# Side-chain swaps in a minibinder for a bacterial pleckstrin homology domain

This site asked a binder to cover exposed leucines and a phenylalanine while accommodating the charges and loop backbone beside them. It belongs to a bacterial pleckstrin homology domain-containing protein from a Vulcanimicrobiota bacterium. All structures and binding outcomes here were computed, and none was measured.

Target sequence: MADIVIKDDQLDVKISLVDKLLGFHGSFHIPLAHVTNAFVSSFEDLELQYKLEGENFGFYKSVGVFANPEGLIFVDASGAGDVLVIETRGERFPRIAVQLPSDQDVNAVAHAITQRIPDSGPVE

Starting 90-residue minibinder: LARAFRGLLRLFADLRREARRELRRFPRSADLRRAFHLASDGYDVVAEIFEEYLEDPGADRELMEFAARKLLFAYRRILRRFRRARRAAQ

Predicted starting complex, target first:
Amino acid sequence: MADIVIKDDQLDVKISLVDKLLGFHGSFHIPLAHVTNAFVSSFEDLELQYKLEGENFGFYKSVGVFANPEGLIFVDASGAGDVLVIETRGERFPRIAVQLPSDQDVNAVAHAITQRIPDSGPVE
Amino acid sequence: LARAFRGLLRLFADLRREARRELRRFPRSADLRRAFHLASDGYDVVAEIFEEYLEDPGADRELMEFAARKLLFAYRRILRRFRRARRAAQ
Repeated sequence: MADIVIKDDQLDVKISLVDKLLGFHGSFHIPLAHVTNAFVSSFEDLELQYKLEGENFGFYKSVGVFANPEGLIFVDASGAGDVLVIETRGERFPRIAVQLPSDQDVNAVAHAITQRIPDSGPVE
Repeated sequence: LARAFRGLLRLFADLRREARRELRRFPRSADLRRAFHLASDGYDVVAEIFEEYLEDPGADRELMEFAARKLLFAYRRILRRFRRARRAAQ
């Protein structure tokens, strides 16, 4: 699981100590100008294909760097359920998919992030 | 335990710097690029865990000792990957 902190010009995705070891990646500090979208999806809809870094414990936990034809995705999820997907431009990971602690409303967090994006839709 | 984390920071920083240097020489090497990213990721993980250790050195000592050992083992594997990538690029 990961904690989301929305700052003035930065989105922080805080990775726990254990998940840093399992996924071999630190926390994210992403300029809000580089965030292009945020939405709620499900673990099943991620359709993860290739694991490049970190550990996978079957359906219990997926933490690390994955790839598919559309690019890299960082995942920190355990079990079925809602996943926050953060899409980016100009970052190593076009997508970051994390489950939030149960005391956070994932829909409210996705909404809060999208309100910080200067254009609520992607620019084509 | 502090010395172990400081040593790991130095090891990953040195590896990251050397991998970046070799990647500049061989910018199309996917293996060198991956070694550079692994060294960079390792540095960040060590730095963040060390910062957490310094805020409360007595908390979760067994977990912190395990983390230091696992990160050293990871460093050794990344170093071997880097050396293979460097040889293959030449």

Each design was made from, and compared with, the best one so far, called the template.

## 1. V45S and E48I

With V45S and E48I in binder helix 2, predicted affinity fell sharply. Val45 had rested against target Lys20, Phe24 and His25, while Glu48 had formed a salt bridge with target Lys20 and hydrogen bonds with Ser27. The variant could not be placed reliably, but removing both a hydrophobic contact and a polar anchor probably explained the loss.

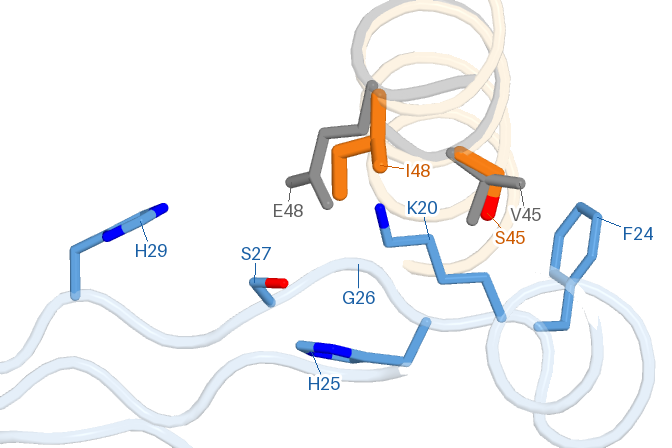
V45S and E48I laid onto the template's pose near target Lys20, Phe24 and Ser27, with old side chains gray, new ones orange and target residues blue. Dashes in these pictures mark polar contacts in a single prediction; the description keeps to bonds found in a majority of the models.

## 2. R34F, A68V and A74D

Combining R34F in helix 2 with A68V and A74D in helix 3 raised predicted affinity greatly, and this design became the template. Phe34 met target Leu52, whereas Arg34 had lacked a stable partner. Position 68 stayed out of contact, and position 74 still touched target Phe24.

Elsewhere, binder Lys70 gained packing and a backbone hydrogen bond with target Leu21, and binder Arg77 paired with target Glu53, although binder Glu48 lost one hydrogen bond to target Ser27. The broader interface plausibly helped, but no single swap could be credited.

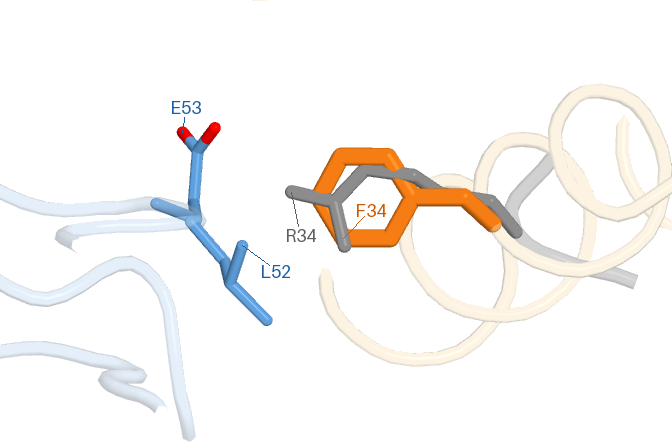
R34F beside target Leu52 and Glu53.

## 3. H37L, D41E and I78M

The design carrying H37L and D41E in helix 2 and I78M in helix 3 came out far behind in the prediction. Leu37 still touched target Arg92, and Met78 still touched target Phe24. Glu41 kept the salt bridge to target Arg92 and added a hydrogen bond to target His25. These contacts did not explain the drop.

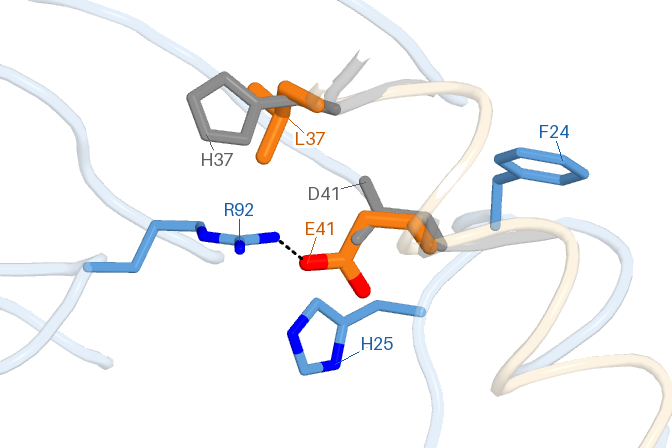
D41E and H37L with target Phe24, His25 and Arg92.

## 4. E48Y and I49M

Predicted affinity decreased steeply with the helix 2 swaps E48Y and I49M. Tyr48 stayed against target Lys20 and Gly26 but lost the salt bridge and the hydrogen bond to the Ser27 backbone. Ile49 had touched target Leu17 and Leu21, while Met49 reached only Leu17, which binder Leu63 and Met64 no longer contacted. Both the missing charge and the thinner packing may have mattered.

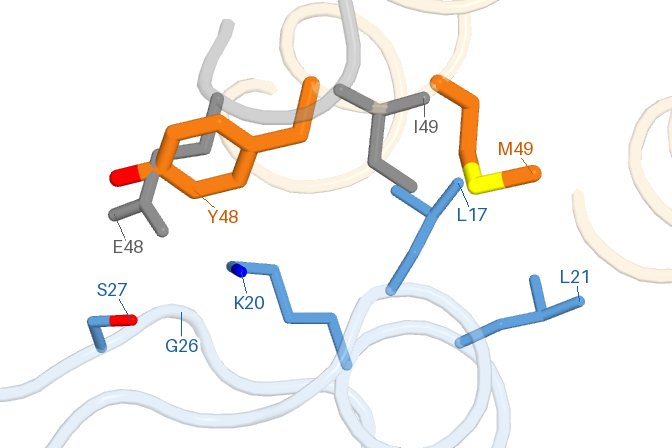
E48Y and I49M near target Leu17, Lys20, Leu21 and Ser27.

## 5. F12M and L38Y

F12M in helix 1 and L38Y in helix 2 were expected to give a weaker binder. Met12 only grazed target Phe24, where Phe12 had supplied aromatic packing. Tyr38 retained the leucine's contacts with target Phe24 and Glu53, but binder Arg77 lost its salt bridge to Glu53, perhaps disturbed by the bulkier ring.

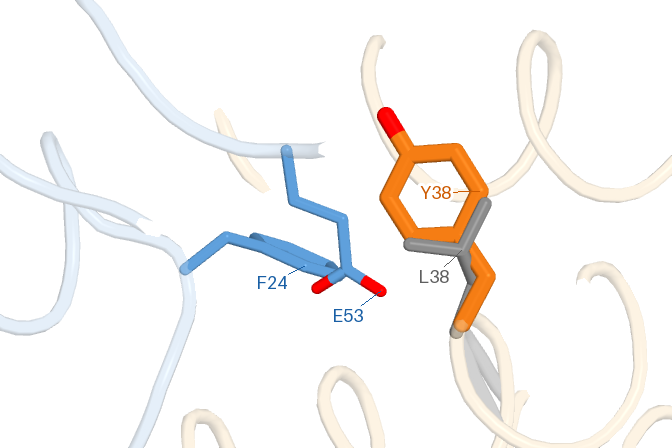
L38Y beside target Phe24 and Glu53.

## 6. D74E and R77F

After D74E and R77F in helix 3, predicted affinity fell substantially. Glu74 still touched target Phe24 but brought its negative charge near target Glu55. Phe77 found no lasting contact to replace the arginine's salt bridge with target Glu53. Binder Lys70 traded its hydrogen bond to target Leu21 for a salt bridge with Glu55, apparently too little compensation.

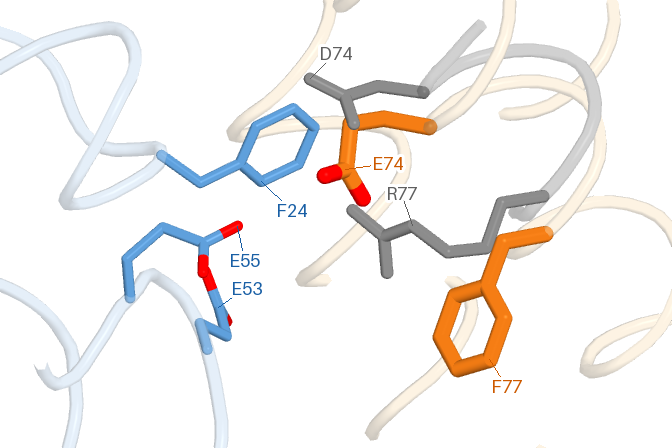
D74E and R77F with target Phe24, Glu53 and Glu55.

## 7. E48V and E52V

Two helix 2 swaps, E48V and E52V, left the design far behind in the prediction. Both glutamates had formed salt bridges with target Lys20 in the template. Val48 merely touched that lysine, losing target Gly26 and Ser27, and Val52 lay against target Leu17, which binder Leu63 and Met64 released. Nonpolar contact seemed a poor substitute for charge pairing here.

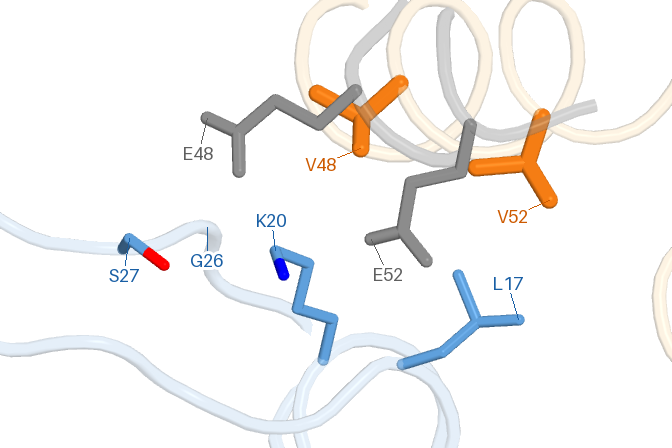
E48V and E52V near target Leu17, Lys20 and Ser27.

## 8. L38V, E48I and D74E

Together, L38V, E48I and D74E caused a large decrease in predicted affinity. No dependable binding arrangement emerged, so the new contacts were unknown. Leu38 and Asp74 had both bordered target Phe24, and isoleucine could not reproduce the polar bonds from Glu48 to target Lys20 and Ser27, a likely contributor.

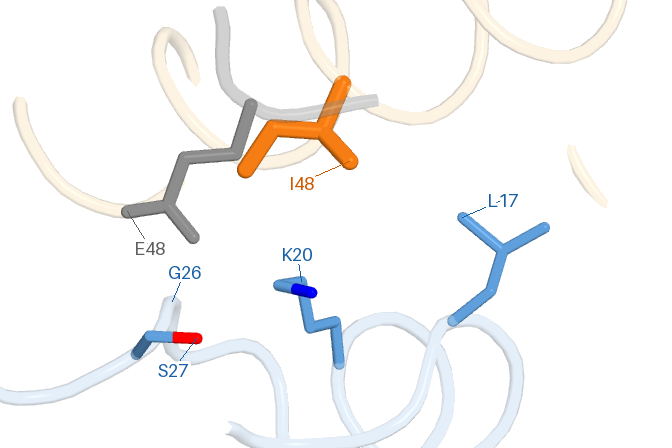
E48I with target Lys20, Gly26 and Ser27.

## 9. F34Y, E52M and R77Y

A much weaker binder was expected from F34Y, E52M and R77Y. Tyr34 kept the packing against target Leu52 and added a hydrogen bond to its backbone. However, Met52 touched target Leu17 instead of pairing with Lys20, and Tyr77 lost the pairing with target Glu53. Two missing salt bridges probably outweighed the new bond.

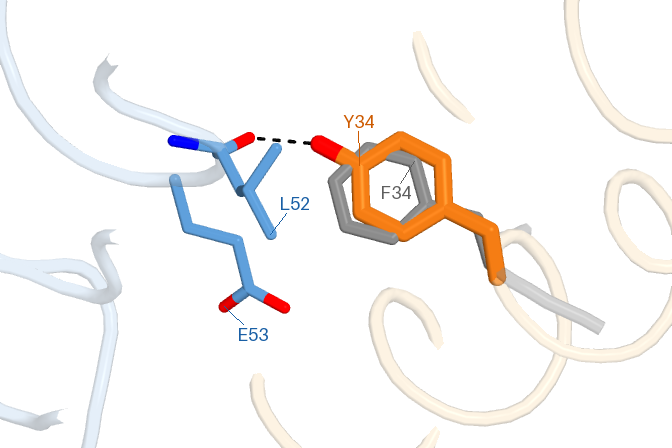
F34Y beside target Leu52 and Glu53.

## 10. L38D, I49V and E52K

Predicted affinity fell with L38D, I49V and E52K. Asp38 gave up target Phe24 and put a like charge beside target Glu53, the shorter Val49 lost target Leu21, and Lys52 touched target Leu17 but could not pair with Lys20. A new salt bridge from binder Arg81 to target Glu53 may have softened these costs.

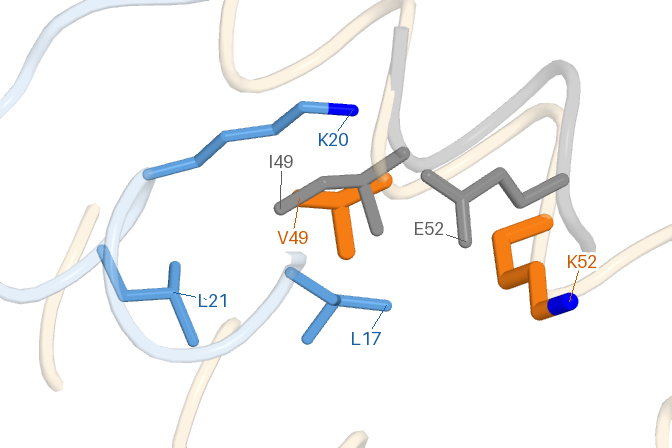
I49V and E52K near target Leu17, Lys20 and Leu21.

## 11. F34Y and I78M

The pairing of F34Y and I78M came out behind in the prediction. Tyr34 hydrogen-bonded to the backbone of target Leu52 but lacked the phenylalanine's packing there. Met78 maintained contact with target Phe24, while binder Leu38 lost it. Reduced hydrophobic coverage was a possible cause.

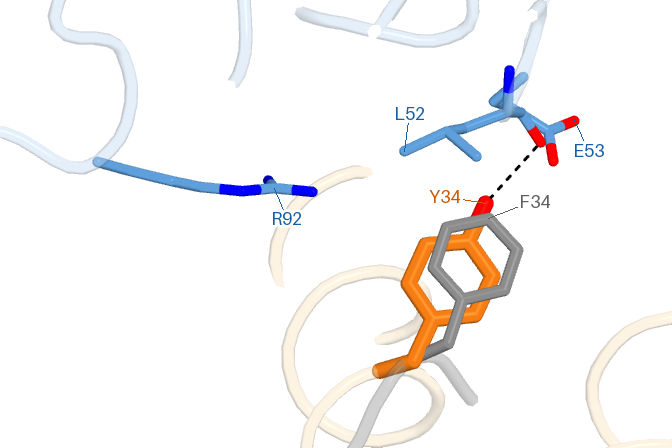
F34Y with target Leu52, Glu53 and Arg92.

## 12. F34S, E48D and D74E

With F34S, E48D and D74E, predicted affinity decreased sharply. Asp48 preserved the polar bonds to target Lys20 and Ser27, and Glu74 remained against target Phe24, but little Ser34 no longer reached target Leu52. Binder His37, Leu38 and Val45 also lost packing, suggesting that helix 2 sat less snugly despite the conserved charges.

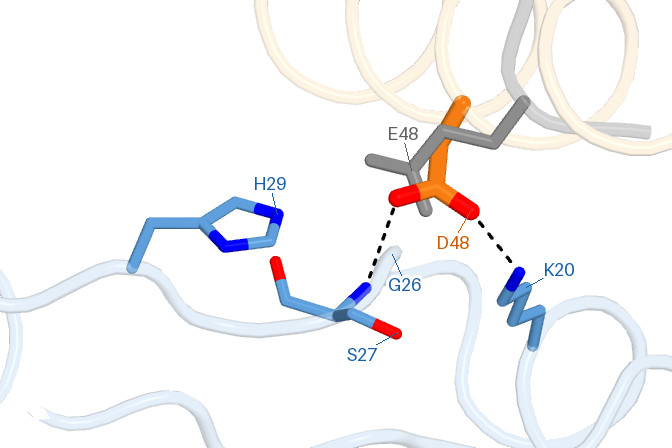
E48D beside target Lys20, Gly26 and Ser27.

## 13. E52Q and K70E

Swapping in E52Q on helix 2 and K70E on helix 3 lowered predicted affinity. Neutral Gln52 lost the salt bridge to target Lys20 and only brushed Leu17. Glu70 kept neither the lysine's packing against target Leu21 nor its backbone hydrogen bond, consistent with a carboxylate being unable to donate one.

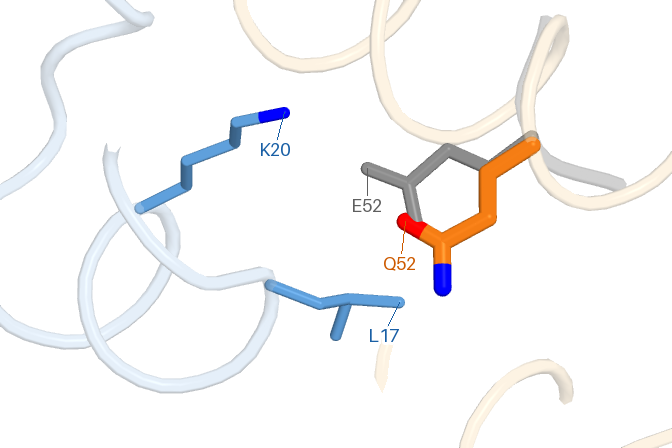
E52Q near target Leu17 and Lys20.

## 14. F34L, V45A and E52Q

The design with F34L, V45A and E52Q was expected to be a far weaker binder. Its placement on the target was uncertain. The original residues had covered target Leu52, fitted against Lys20, Phe24 and His25, and paired with Lys20, respectively, so smaller or neutral replacements may have loosened helix 2 along its length.

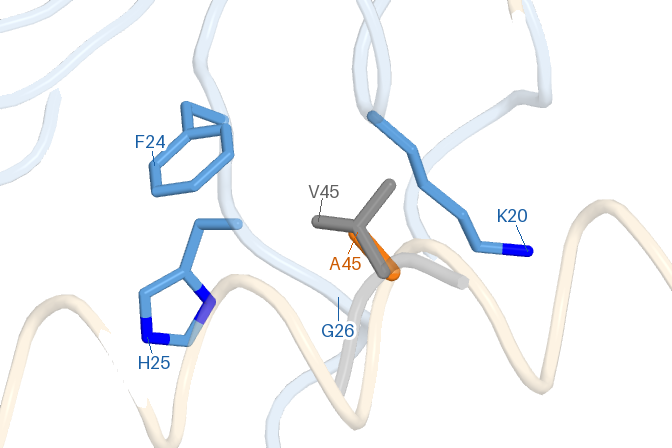
V45A with target Lys20, Phe24 and His25.

## 15. I49W and L71F

Predicted affinity decreased when I49W in helix 2 was joined by L71F in helix 3. Trp49 kept target Leu17 and Leu21 and hydrogen-bonded to the Leu17 backbone, while Phe71 reached target Phe24 as well as Leu21. Yet binder Leu38, Asp41 and Val45 all lost Phe24, as though the larger rings had displaced existing packing.

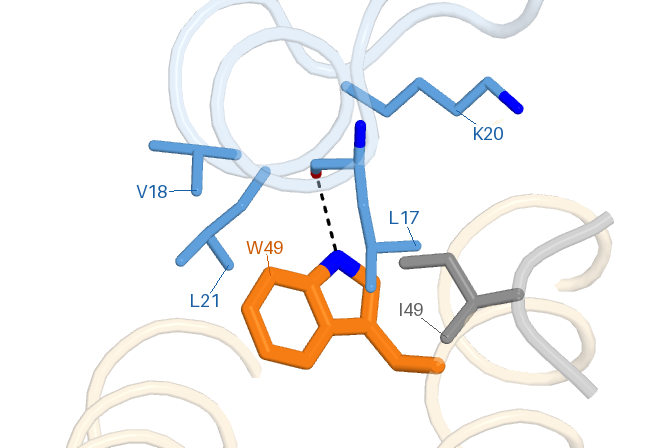
I49W among target Leu17, Val18, Lys20 and Leu21.

## 16. F34W, V45G and L63S

F34W and V45G in helix 2, with L63S in helix 3, came out far behind in the prediction. Trp34 touched target Val65 in addition to Leu52. Gly45 lost all the valine's contacts, however, and Ser63 scarcely reached target Leu17, where leucine had covered both Leu17 and Val18. Lost packing, and perhaps glycine's tendency to destabilize helices, could account for the result.

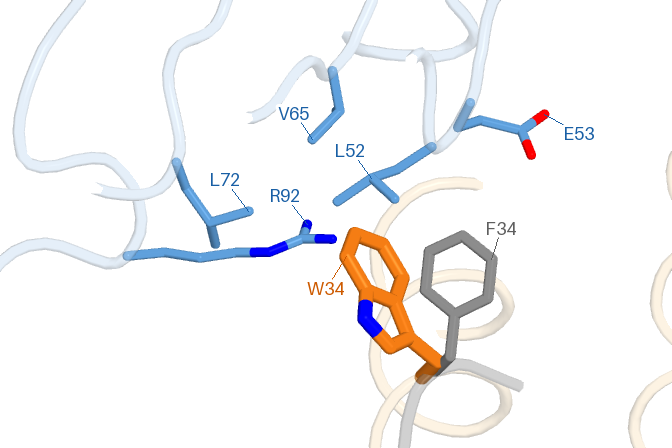
F34W near target Leu52, Glu53 and Val65.

## 17. F12I, L63Q and D74E

A steep fall in predicted affinity followed F12I, L63Q and D74E. The modelled complex was too uncertain to reveal new contacts. Phe12 and Asp74 had adjoined target Phe24, and Leu63 had met target Leu17 and Val18, so removing an aromatic ring and introducing a polar amide plausibly harmed both hydrophobic patches.

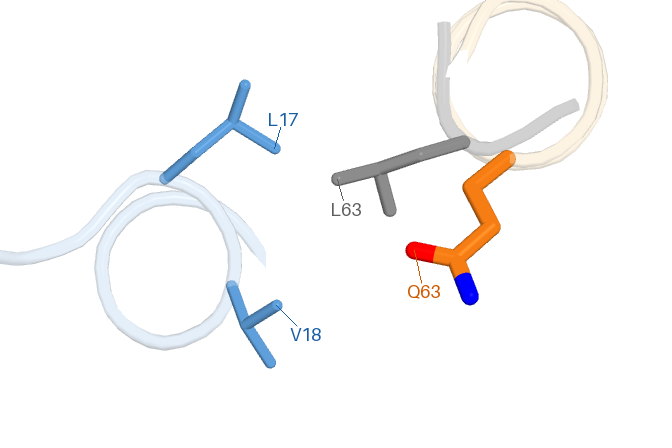
L63Q laid onto the template's pose beside target Leu17 and Val18.

## 18. L72R and I78V

With L72R and I78V in helix 3, predicted affinity rose, and both swaps were kept. Position 72 made no consistent target contact before or after, and Val78 touched target Phe24 as isoleucine had. The contacts offered no explanation, and neither swap was tested alone.

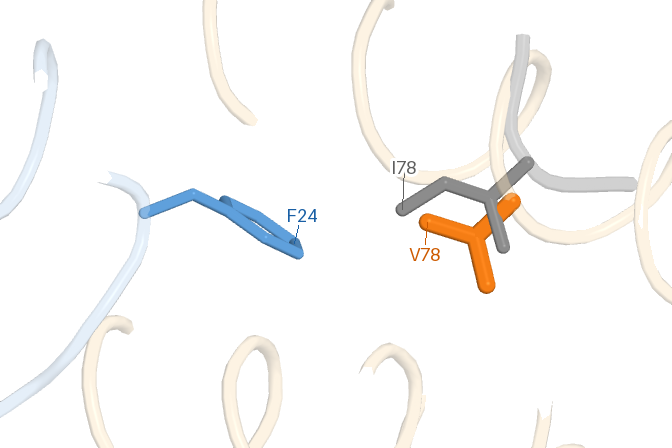
I78V beside target Phe24.

## What the predictions favored

Design 18 was the best overall and came out far ahead of the start in the prediction, with a confidently modelled interface. It carried R34F, A68V, L72R, A74D and I78V.

Final sequence: LARAFRGLLRLFADLRREARRELRRFPRSADLRFAFHLASDGYDVVAEIFEEYLEDPGADRELMEFAVRKLRFDYRRVLRRFRRARRAAQ

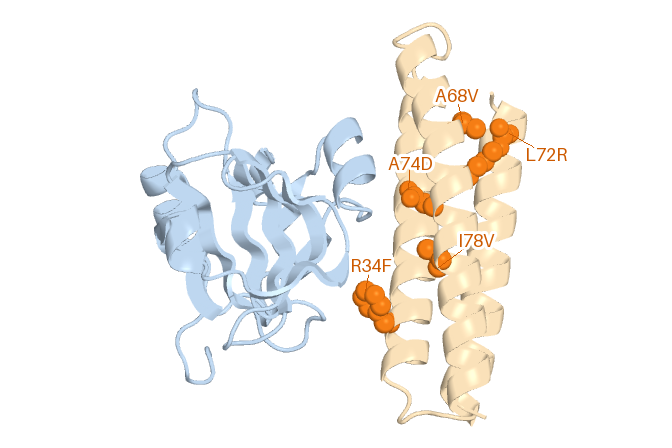
The final complex, with the target pale blue, the binder pale orange and side chains that differ from the start as orange spheres.

The predictions favored a closely fitted, mostly hydrophobic center. Binder Phe12, Leu38, Val45 and Val78 surrounded target Phe24, joined by Asp41 and Asp74. Nonpolar binder Ile49, Leu63, Met64, Phe66, Ala67 and Leu71 covered the patch formed by target Leu17 and Leu21, and binder Phe34 extended the packing to target Leu52.

Around this center they favored complementary polar groups: binder Glu48 and Glu52 for target Lys20, binder Asp41 for target Arg92, and binder Arg77 for target Glu53. Binder Glu48 and Lys70 also hydrogen-bonded to the target backbone.

Because swaps always came in groups, individual penalties remained inferences. The predictions disfavored designs that removed those salt bridges, shrank binder Val45, made Leu63 polar, put large rings at positions 49 and 71, or lengthened Asp74 to glutamate. Designs that added a hydrogen bond while giving up established packing or charge pairs also fell behind.